# Fitting a nanobody to a Nudix hydrolase surface

The binder covers a mixed surface on a Nudix hydrolase domain-containing protein: exposed prolines and aromatic rings, flanked by arginines, beside a patch of lysines and glutamates. The structures and outcomes described here are a model's predictions, plausible but unmeasured.

Target sequence: MTVKRSAGLLLFRTSGGTLEVLIAHMGGPAWASRDAGAWSVPKGEYEADETPEAAARREFVEELGLPAPDGEPVPLGETRQASGKIVTVWAVEADLDPAAVVPGTFTMEWPRGSGRSREFPEVDRVAWFTPEEAAPRLVSGQQVFLERLAEYVRGRDEG

Starting nanobody: QVQLQESGGGLVQPGGSLRLSCAASGFTFSDYIMSWVRQAPGEGREWVSDIMGDGREAFYADSVKGRFTIARDNVKNTLYLLMDSLKSDDTAVYYCARLKNDEDDPGSQEFDHWGQGTQVTVSS

Predicted complex (target, then binder):
Amino acid sequence: MTVKRSAGLLLFRTSGGTLEVLIAHMGGPAWASRDAGAWSVPKGEYEADETPEAAARREFVEELGLPAPDGEPVPLGETRQASGKIVTVWAVEADLDPAAVVPGTFTMEWPRGSGRSREFPEVDRVAWFTPEEAAPRLVSGQQVFLERLAEYVRGRDEG
Amino acid sequence: QVQLQESGGGLVQPGGSLRLSCAASGFTFSDYIMSWVRQAPGEGREWVSDIMGDGREAFYADSVKGRFTIARDNVKNTLYLLMDSLKSDDTAVYYCARLKNDEDDPGSQEFDHWGQGTQVTVSS
Repeated sequence: MTVKRSAGLLLFRTSGGTLEVLIAHMGGPAWASRDAGAWSVPKGEYEADETPEAAARREFVEELGLPAPDGEPVPLGETRQASGKIVTVWAVEADLDPAAVVPGTFTMEWPRGSGRSREFPEVDRVAWFTPEEAAPRLVSGQQVFLERLAEYVRGRDEG
Repeated sequence: QVQLQESGGGLVQPGGSLRLSCAASGFTFSDYIMSWVRQAPGEGREWVSDIMGDGREAFYADSVKGRFTIARDNVKNTLYLLMDSLKSDDTAVYYCARLKNDEDDPGSQEFDHWGQGTQVTVSS
């Protein structure tokens, strides 16, 4: 039994005391008409010969087309999605202009049976949201990372 | 728990019609592309039709275009296949299938859940 592992990088920022996180809307026909449950921390699968933190940075670059920020990573731990996939996330405090994203692409036959290959972005947009706005948008199971990030930020602000 | 349960199969004469239904539960039905796939005796599974989550677009295999219509009712969580002008080549077990949603592999065309199937027999 092979358990799939995915690792991601959750950017956050604070402006005027307001916490925001950067999440990405998935591209392609399965996701294009959805908003709720159709956003994810930028992340991707990795194999045993790669550390999760290295995978998180690599996938950030592959999906968003921008360098992963250099800030000190905050481990947010892992969660298990309904599929059985284990997702591990680090947070990094950074700013990013959503307009600067150059997403990676994938190709699939679409429509099915057409014989026509079409190219789609892996993510079709990114945006900054408060945790309250992000929670209903994220794929089920990822909401825990918002809670863990908020706890970290609150503890830091007390010090 | 995801459940898909087909019904409406049966014996019909060539040129006849049937309506298949698939009751879905255990997931947010409108989030998923849903499909019909059929398997004739001694053969592999053959994709028949897809319908988008919101029901606004549908796609068909060439072998059934113009004769079959896929539909969904997202209030009743039910998928349908209306089959007209049936031919002996349409004899098969018909399965309701759910397309996998995988945010790490958005190009996947893999089905992650299947119903038990309903038999359609077109015989003279």

Numbering runs sequentially along each chain, without an antibody scheme. Each variant is built from and compared with the working design, the best so far.

## 1. M52W and D102Y

Binder Met52 rests on target Pro29 and Trp110, while binder Asp102 pairs with target Lys85. Do M52W and D102Y reduce affinity?

Yes, predicted affinity falls sharply. No reliable pose emerges, so crowding by the larger rings is only a guess.

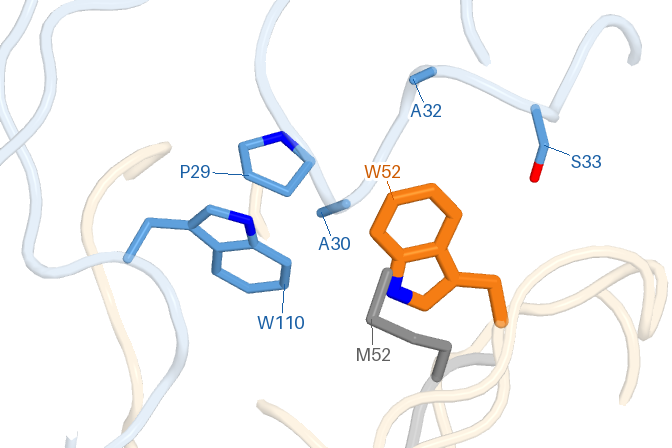
M52W beside target Pro29 and Trp110, with the old side chain gray, the new one orange and target residues blue. Dashes in these pictures mark polar contacts in a single prediction; some don't hold up in repeat predictions, and the text doesn't count them.

## 2. Q109L

Binder Gln109 lies against target Met108 and Arg112 and hydrogen-bonds to the target's Glu109 backbone. Does Q109L weaken or strengthen the grip?

Neither: the modelled grip is essentially unchanged, and glutamine stays. Leucine loses that bond but reaches target Trp110, perhaps an even trade.

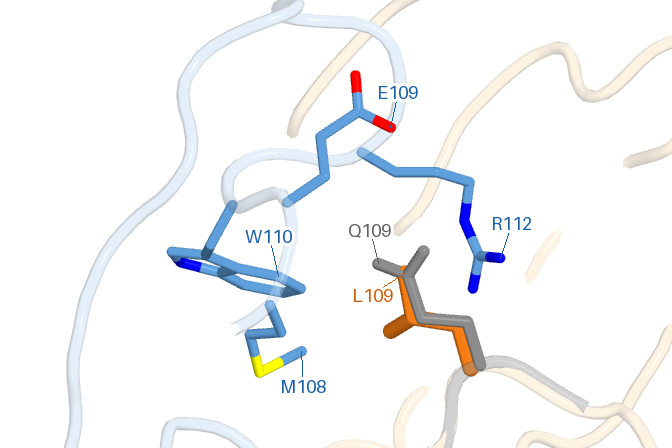
Q109L with target Met108, Glu109, Trp110 and Arg112.

## 3. P106R and G107A

Binder Pro106 sits on target Phe106, which binder Gly107 only grazes. Do P106R and G107A push affinity up or down?

Up, the model predicts, and both join the working design. Arginine forms salt bridges with target Glu63 and Glu122 and meets Met26, while alanine settles on target Phe106. Charge pairing probably helps, though neither swap is tested alone.

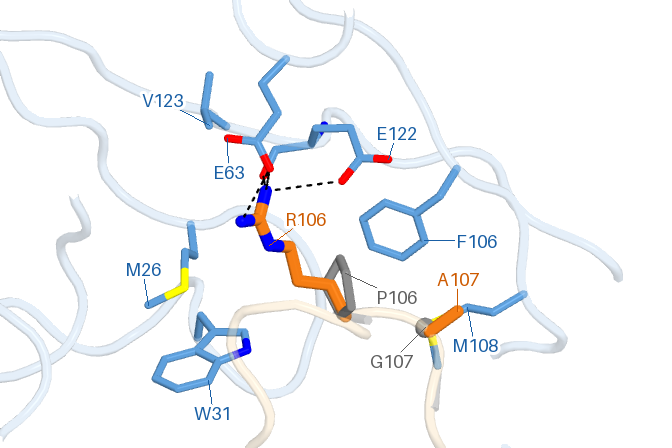
P106R and G107A with target Met26, Glu63, Phe106 and Glu122.

## 4. I33L, D54P and A107Y

Binder Ile33 touches target Pro29, Asp54 skims target Ser33, and Ala107 meets target Phe106. Do I33L, D54P and A107Y reduce affinity?

Yes, computed affinity drops steeply. Leucine moves to target Trp110, proline meets Ser33 and tyrosine bonds to Glu122, but binder Asp102 loses its salt bridge. The loops may be rearranging unfavorably.

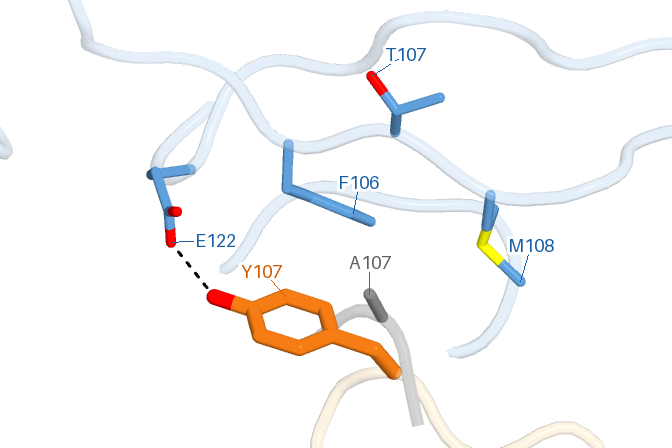
A107Y with target Phe106 and Glu122.

## 5. D31E, D50S and D104G

Binder Asp31 pairs with target Arg34, Asp50 with target Arg112, and Asp104 with target Lys43 and Lys85. Do D31E, D50S and D104G loosen or tighten the grip?

They loosen the predicted grip. Glutamate keeps its salt bridge, but serine and glycine cannot, and the pose shifts, possibly because several anchors go at once.

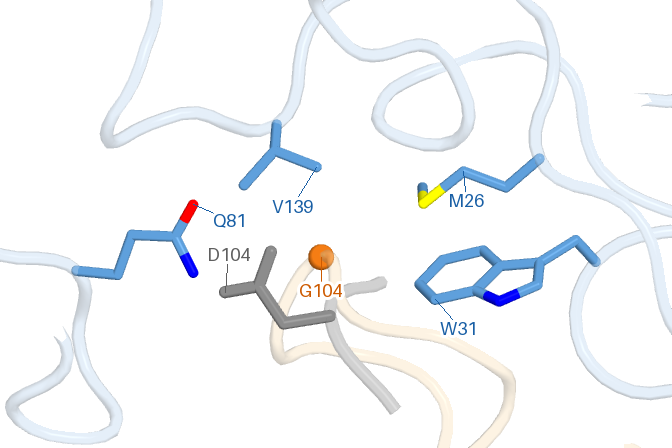
D104G with target Met26, Trp31 and Val139, the old binder overlaid on the new pose.

## 6. N101Q, Q109L and F111Y

Binder Asn101 touches target Trp31, while binder Gln109 and Phe111 both contact target Arg112. Which way do N101Q, Q109L and F111Y move affinity?

Predicted affinity rises, and all three are carried forward. The longer glutamine hydrogen-bonds to the target backbone at Gly27, Ala30 and Trp31. Leucine lies against target Met108 and Arg112, and tyrosine bonds to that arginine. The new hydrogen bonds plausibly contribute.

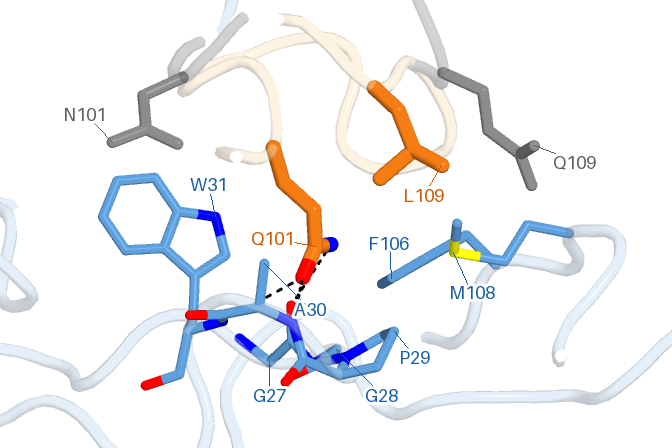
N101Q and Q109L with target Gly27, Ala30, Trp31 and Met108.

## 7. Y32Q and D104N

Binder Tyr32 hydrogen-bonds to target Arg34, and binder Asp104 bridges target Lys43 and Lys85. Do Y32Q and D104N lower affinity?

Yes, modelled affinity decreases. Glutamine hardly reaches the arginine, while asparagine holds both lysines through hydrogen bonds instead. The cost could come from either swap or their combination.

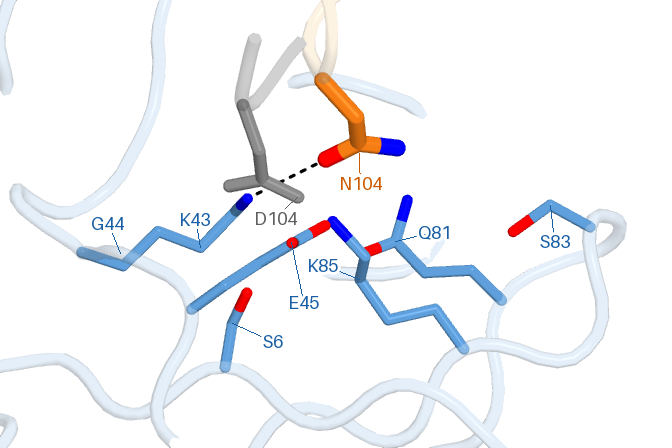
D104N with target Lys43, Glu45 and Lys85.

## 8. F59V, D102W and R106S

Binder Phe59 rests on target Pro111, Asp102 brushes target Trp31, and Arg106 pairs with target Glu63 and Glu122. Do F59V, D102W and R106S weaken or strengthen the grip?

They greatly weaken the predicted grip, leaving no trustworthy pose. Losing arginine's charge pairs is one possible cause.

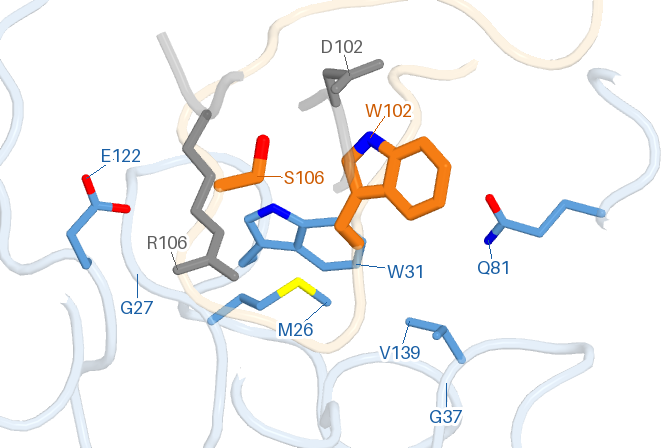
R106S and D102W laid onto the earlier pose, with target Met26, Trp31 and Glu122.

## 9. I33L, D50E and K100W

Binder Ile33 contacts target Ala30 and Trp110, Asp50 pairs with target Arg112, and Lys100 grazes target Ala30. Do I33L, D50E and K100W send affinity up or down?

Far down, by prediction. Leucine adds target Pro29, tryptophan finds no lasting partner, and glutamate lies against target Trp110 and Pro111 without the salt bridge. That bridge may depend on length as well as charge.

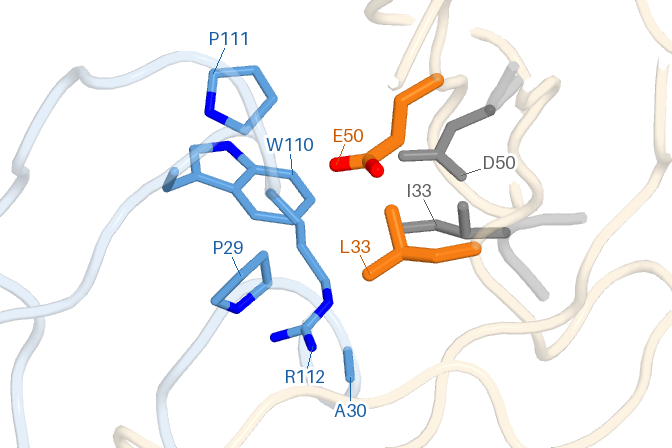
I33L and D50E with target Pro29, Trp110, Pro111 and Arg112.

## 10. D104E and L109Y

Binder Asp104 pairs with the two target lysines, and binder Leu109 touches target Met108 and Arg112. Do D104E and L109Y reduce affinity?

Yes, expected affinity falls a long way. Both keep those partners, but binder Asp50 loses its salt bridge and binder Gln101 its bond to target Trp31. The added bulk may disturb other contacts.

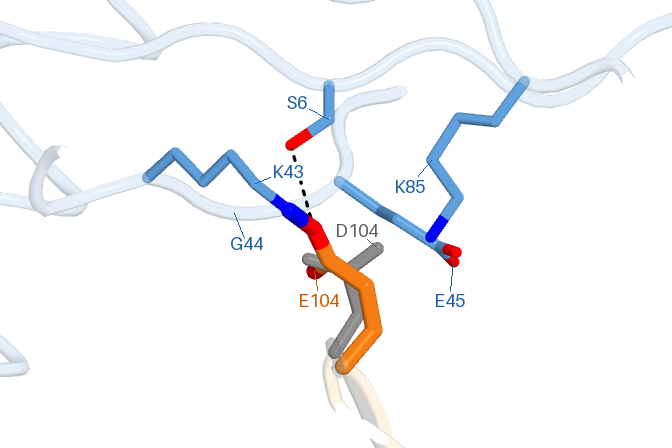
D104E with target Ser6, Lys43, Glu45 and Lys85.

## 11. D104Q

Binder Asp104 attracts target Lys43 and Lys85 but sits near the like-charged target Glu45. Does D104Q loosen or tighten the grip?

Neither, in the model, so aspartate stays. Glutamine hydrogen-bonds to Lys85, and relief from repulsion may offset the lost salt bridges.

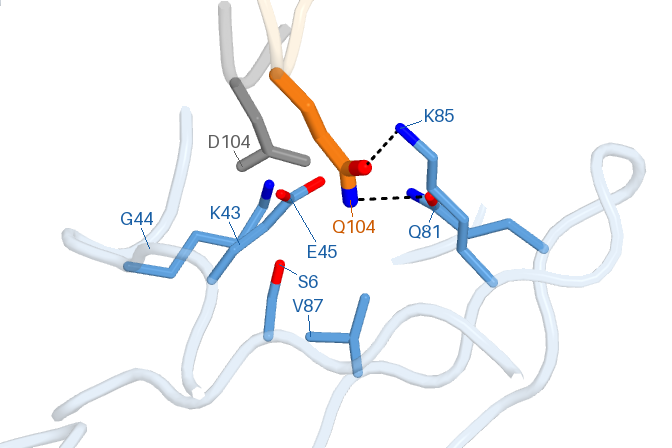
D104Q with target Lys43, Glu45 and Lys85.

## 12. D50Y and R106T

Binder Asp50 pairs with target Arg112, and binder Arg106 with target Glu63 and Glu122. Do D50Y and R106T push affinity up or down?

Computed affinity goes sharply down. Tyrosine bonds to the Arg112 backbone and threonine touches target Phe106, apparently poor substitutes for the charge pairs.

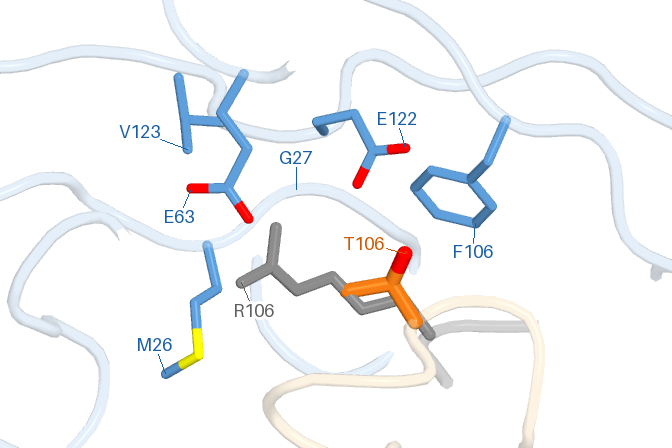
R106T with target Glu63, Phe106 and Glu122.

## 13. Q101L

Binder Gln101 hydrogen-bonds to the target backbone at Gly27, Ala30 and Trp31. Does Q101L reduce affinity?

Yes, predicted affinity decreases. Leucine lies against target Ala30, Trp31 and Arg34, but its side chain cannot hydrogen-bond. This lone swap suggests that the amide matters.

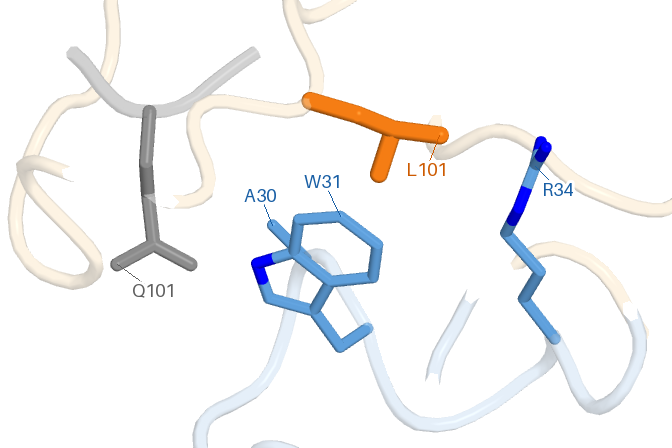
Q101L with target Ala30, Trp31 and Arg34, the old binder overlaid on the new pose.

## 14. Y111R

Binder Tyr111 hydrogen-bonds to target Arg112. Does Y111R weaken or strengthen the grip?

The modelled grip hardly changes, and tyrosine stays. The new arginine rests against Arg112 and bonds to its backbone, perhaps balancing the repulsion between them.

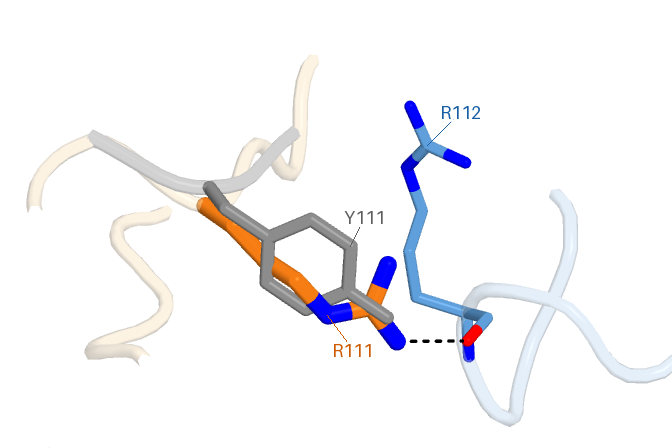
Y111R with target Arg112, the old binder overlaid on the new pose.

## 15. M52G and A107G

Binder Met52 leans on target Trp110, while binder Ala107 skims target Phe106, Thr107 and Met108. Which way do M52G and A107G move affinity?

Down, the model predicts. Binder Gly52 makes no steady contact, and Gly107 remains marginal. Lost packing or floppier loops could be responsible.

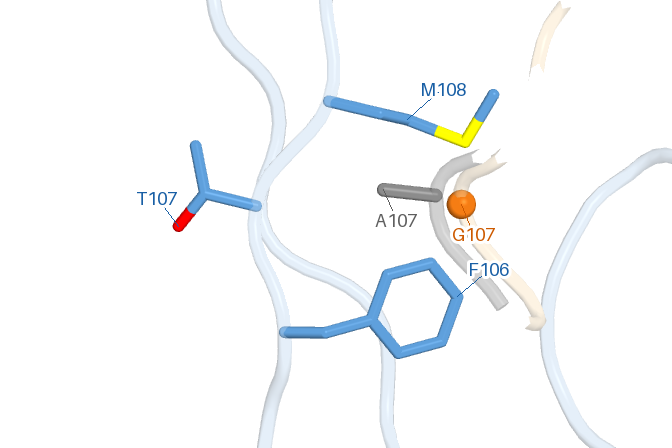
A107G with target Phe106, Thr107 and Met108.

## 16. D102E and L109V

Binder Asp102 brushes target Trp31, and binder Leu109 contacts target Met108 and Arg112. Do D102E and L109V lower affinity?

Yes, computed affinity declines. Glutamate's backbone bonds to Trp31 and valine keeps leucine's partners, but binder Asp50 and Tyr111 lose their bonds to Arg112, which may explain the cost.

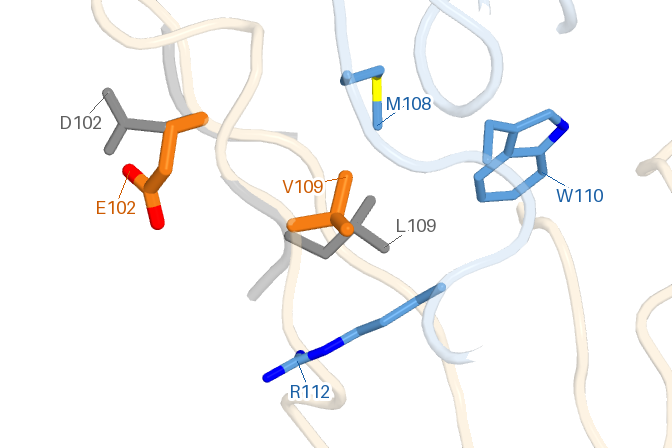
L109V and D102E with target Met108, Trp110 and Arg112.

## 17. F59Y

Binder Phe59 rests on target Pro111. Does F59Y loosen or tighten the grip?

Neither: the predicted grip holds steady, and phenylalanine stays. Tyrosine makes the same contact, so its hydroxyl seems to add little.

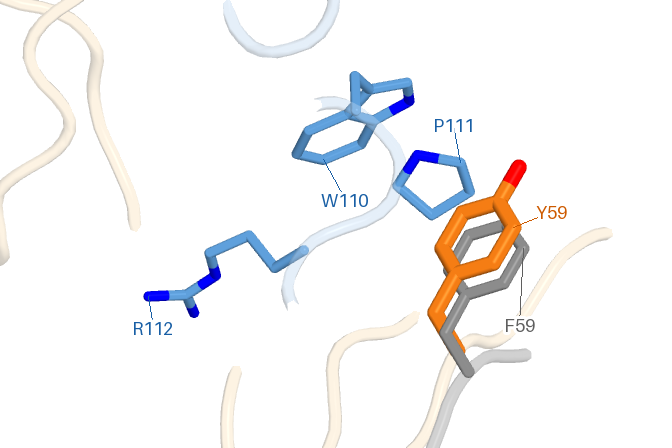
F59Y with target Trp110, Pro111 and Arg112.

## 18. D105N

Binder Asp105 has no lasting contact with the target. Does D105N push affinity up or down?

Up, by prediction, and the swap enters the working design. Asparagine has no steady partner either, so direct contacts do not explain the gain. Elsewhere, contacts shuffle, with binder Asp31 regaining its salt bridge to target Arg34. Removing a charge from this acidic loop may help indirectly.

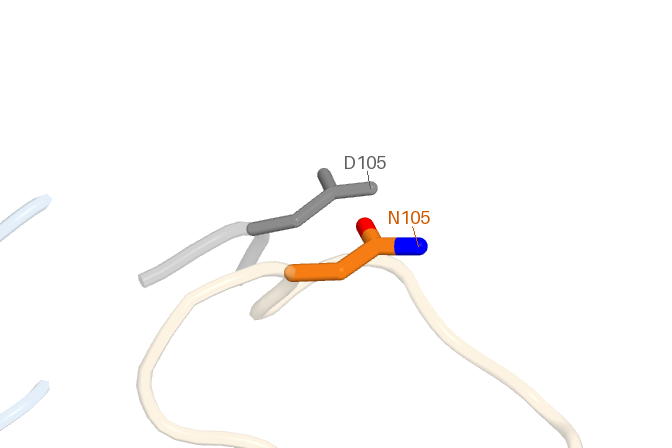
D105N, with no target residue close enough to draw.

## What this target wants

The best design carries N101Q, D105N, P106R, G107A, Q109L and F111Y, all in CDR3. It is predicted to bind far better than the start, with a confidently modelled interface.

Final sequence: QVQLQESGGGLVQPGGSLRLSCAASGFTFSDYIMSWVRQAPGEGREWVSDIMGDGREAFYADSVKGRFTIARDNVKNTLYLLMDSLKSDDTAVYYCARLKQDEDNRASLEYDHWGQGTQVTVSS

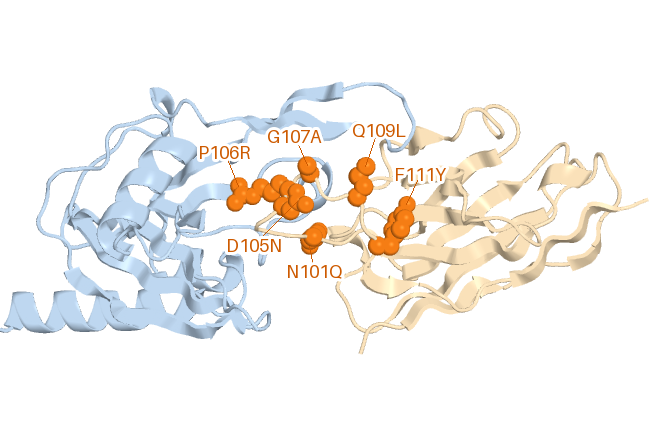
The final complex, with the target pale blue, the binder pale orange and side chains changed from the start as orange spheres.

The predictions favor arginine at binder position 106, facing target Glu63 and Glu122, and a short acid at 50, facing target Arg112. Both lessons come from combined swaps, and the Asp50 bridge is absent from the final model. Binder position 101 does better with glutamine, which bonds to the target backbone, than with leucine. Binder Asp31 and the untested Glu103 pair with target Arg34 and Lys43, respectively.

Around these polar contacts, the models favor moderate hydrophobic packing: binder Ile33, Met52, Phe59, Ala107 and Leu109 cover target Pro29, Phe106, Met108, Trp110 and Pro111. Neutral asparagine is preferred at binder position 105, while 104 tolerates glutamine, 59 tyrosine and 111 arginine.

The predictions discourage stripping several salt bridges together or putting glycine at both binder positions 52 and 107. Large aromatics at binder positions 50, 52, 100, 102, 107 and 109 also appear only in much poorer variants, though always alongside other swaps.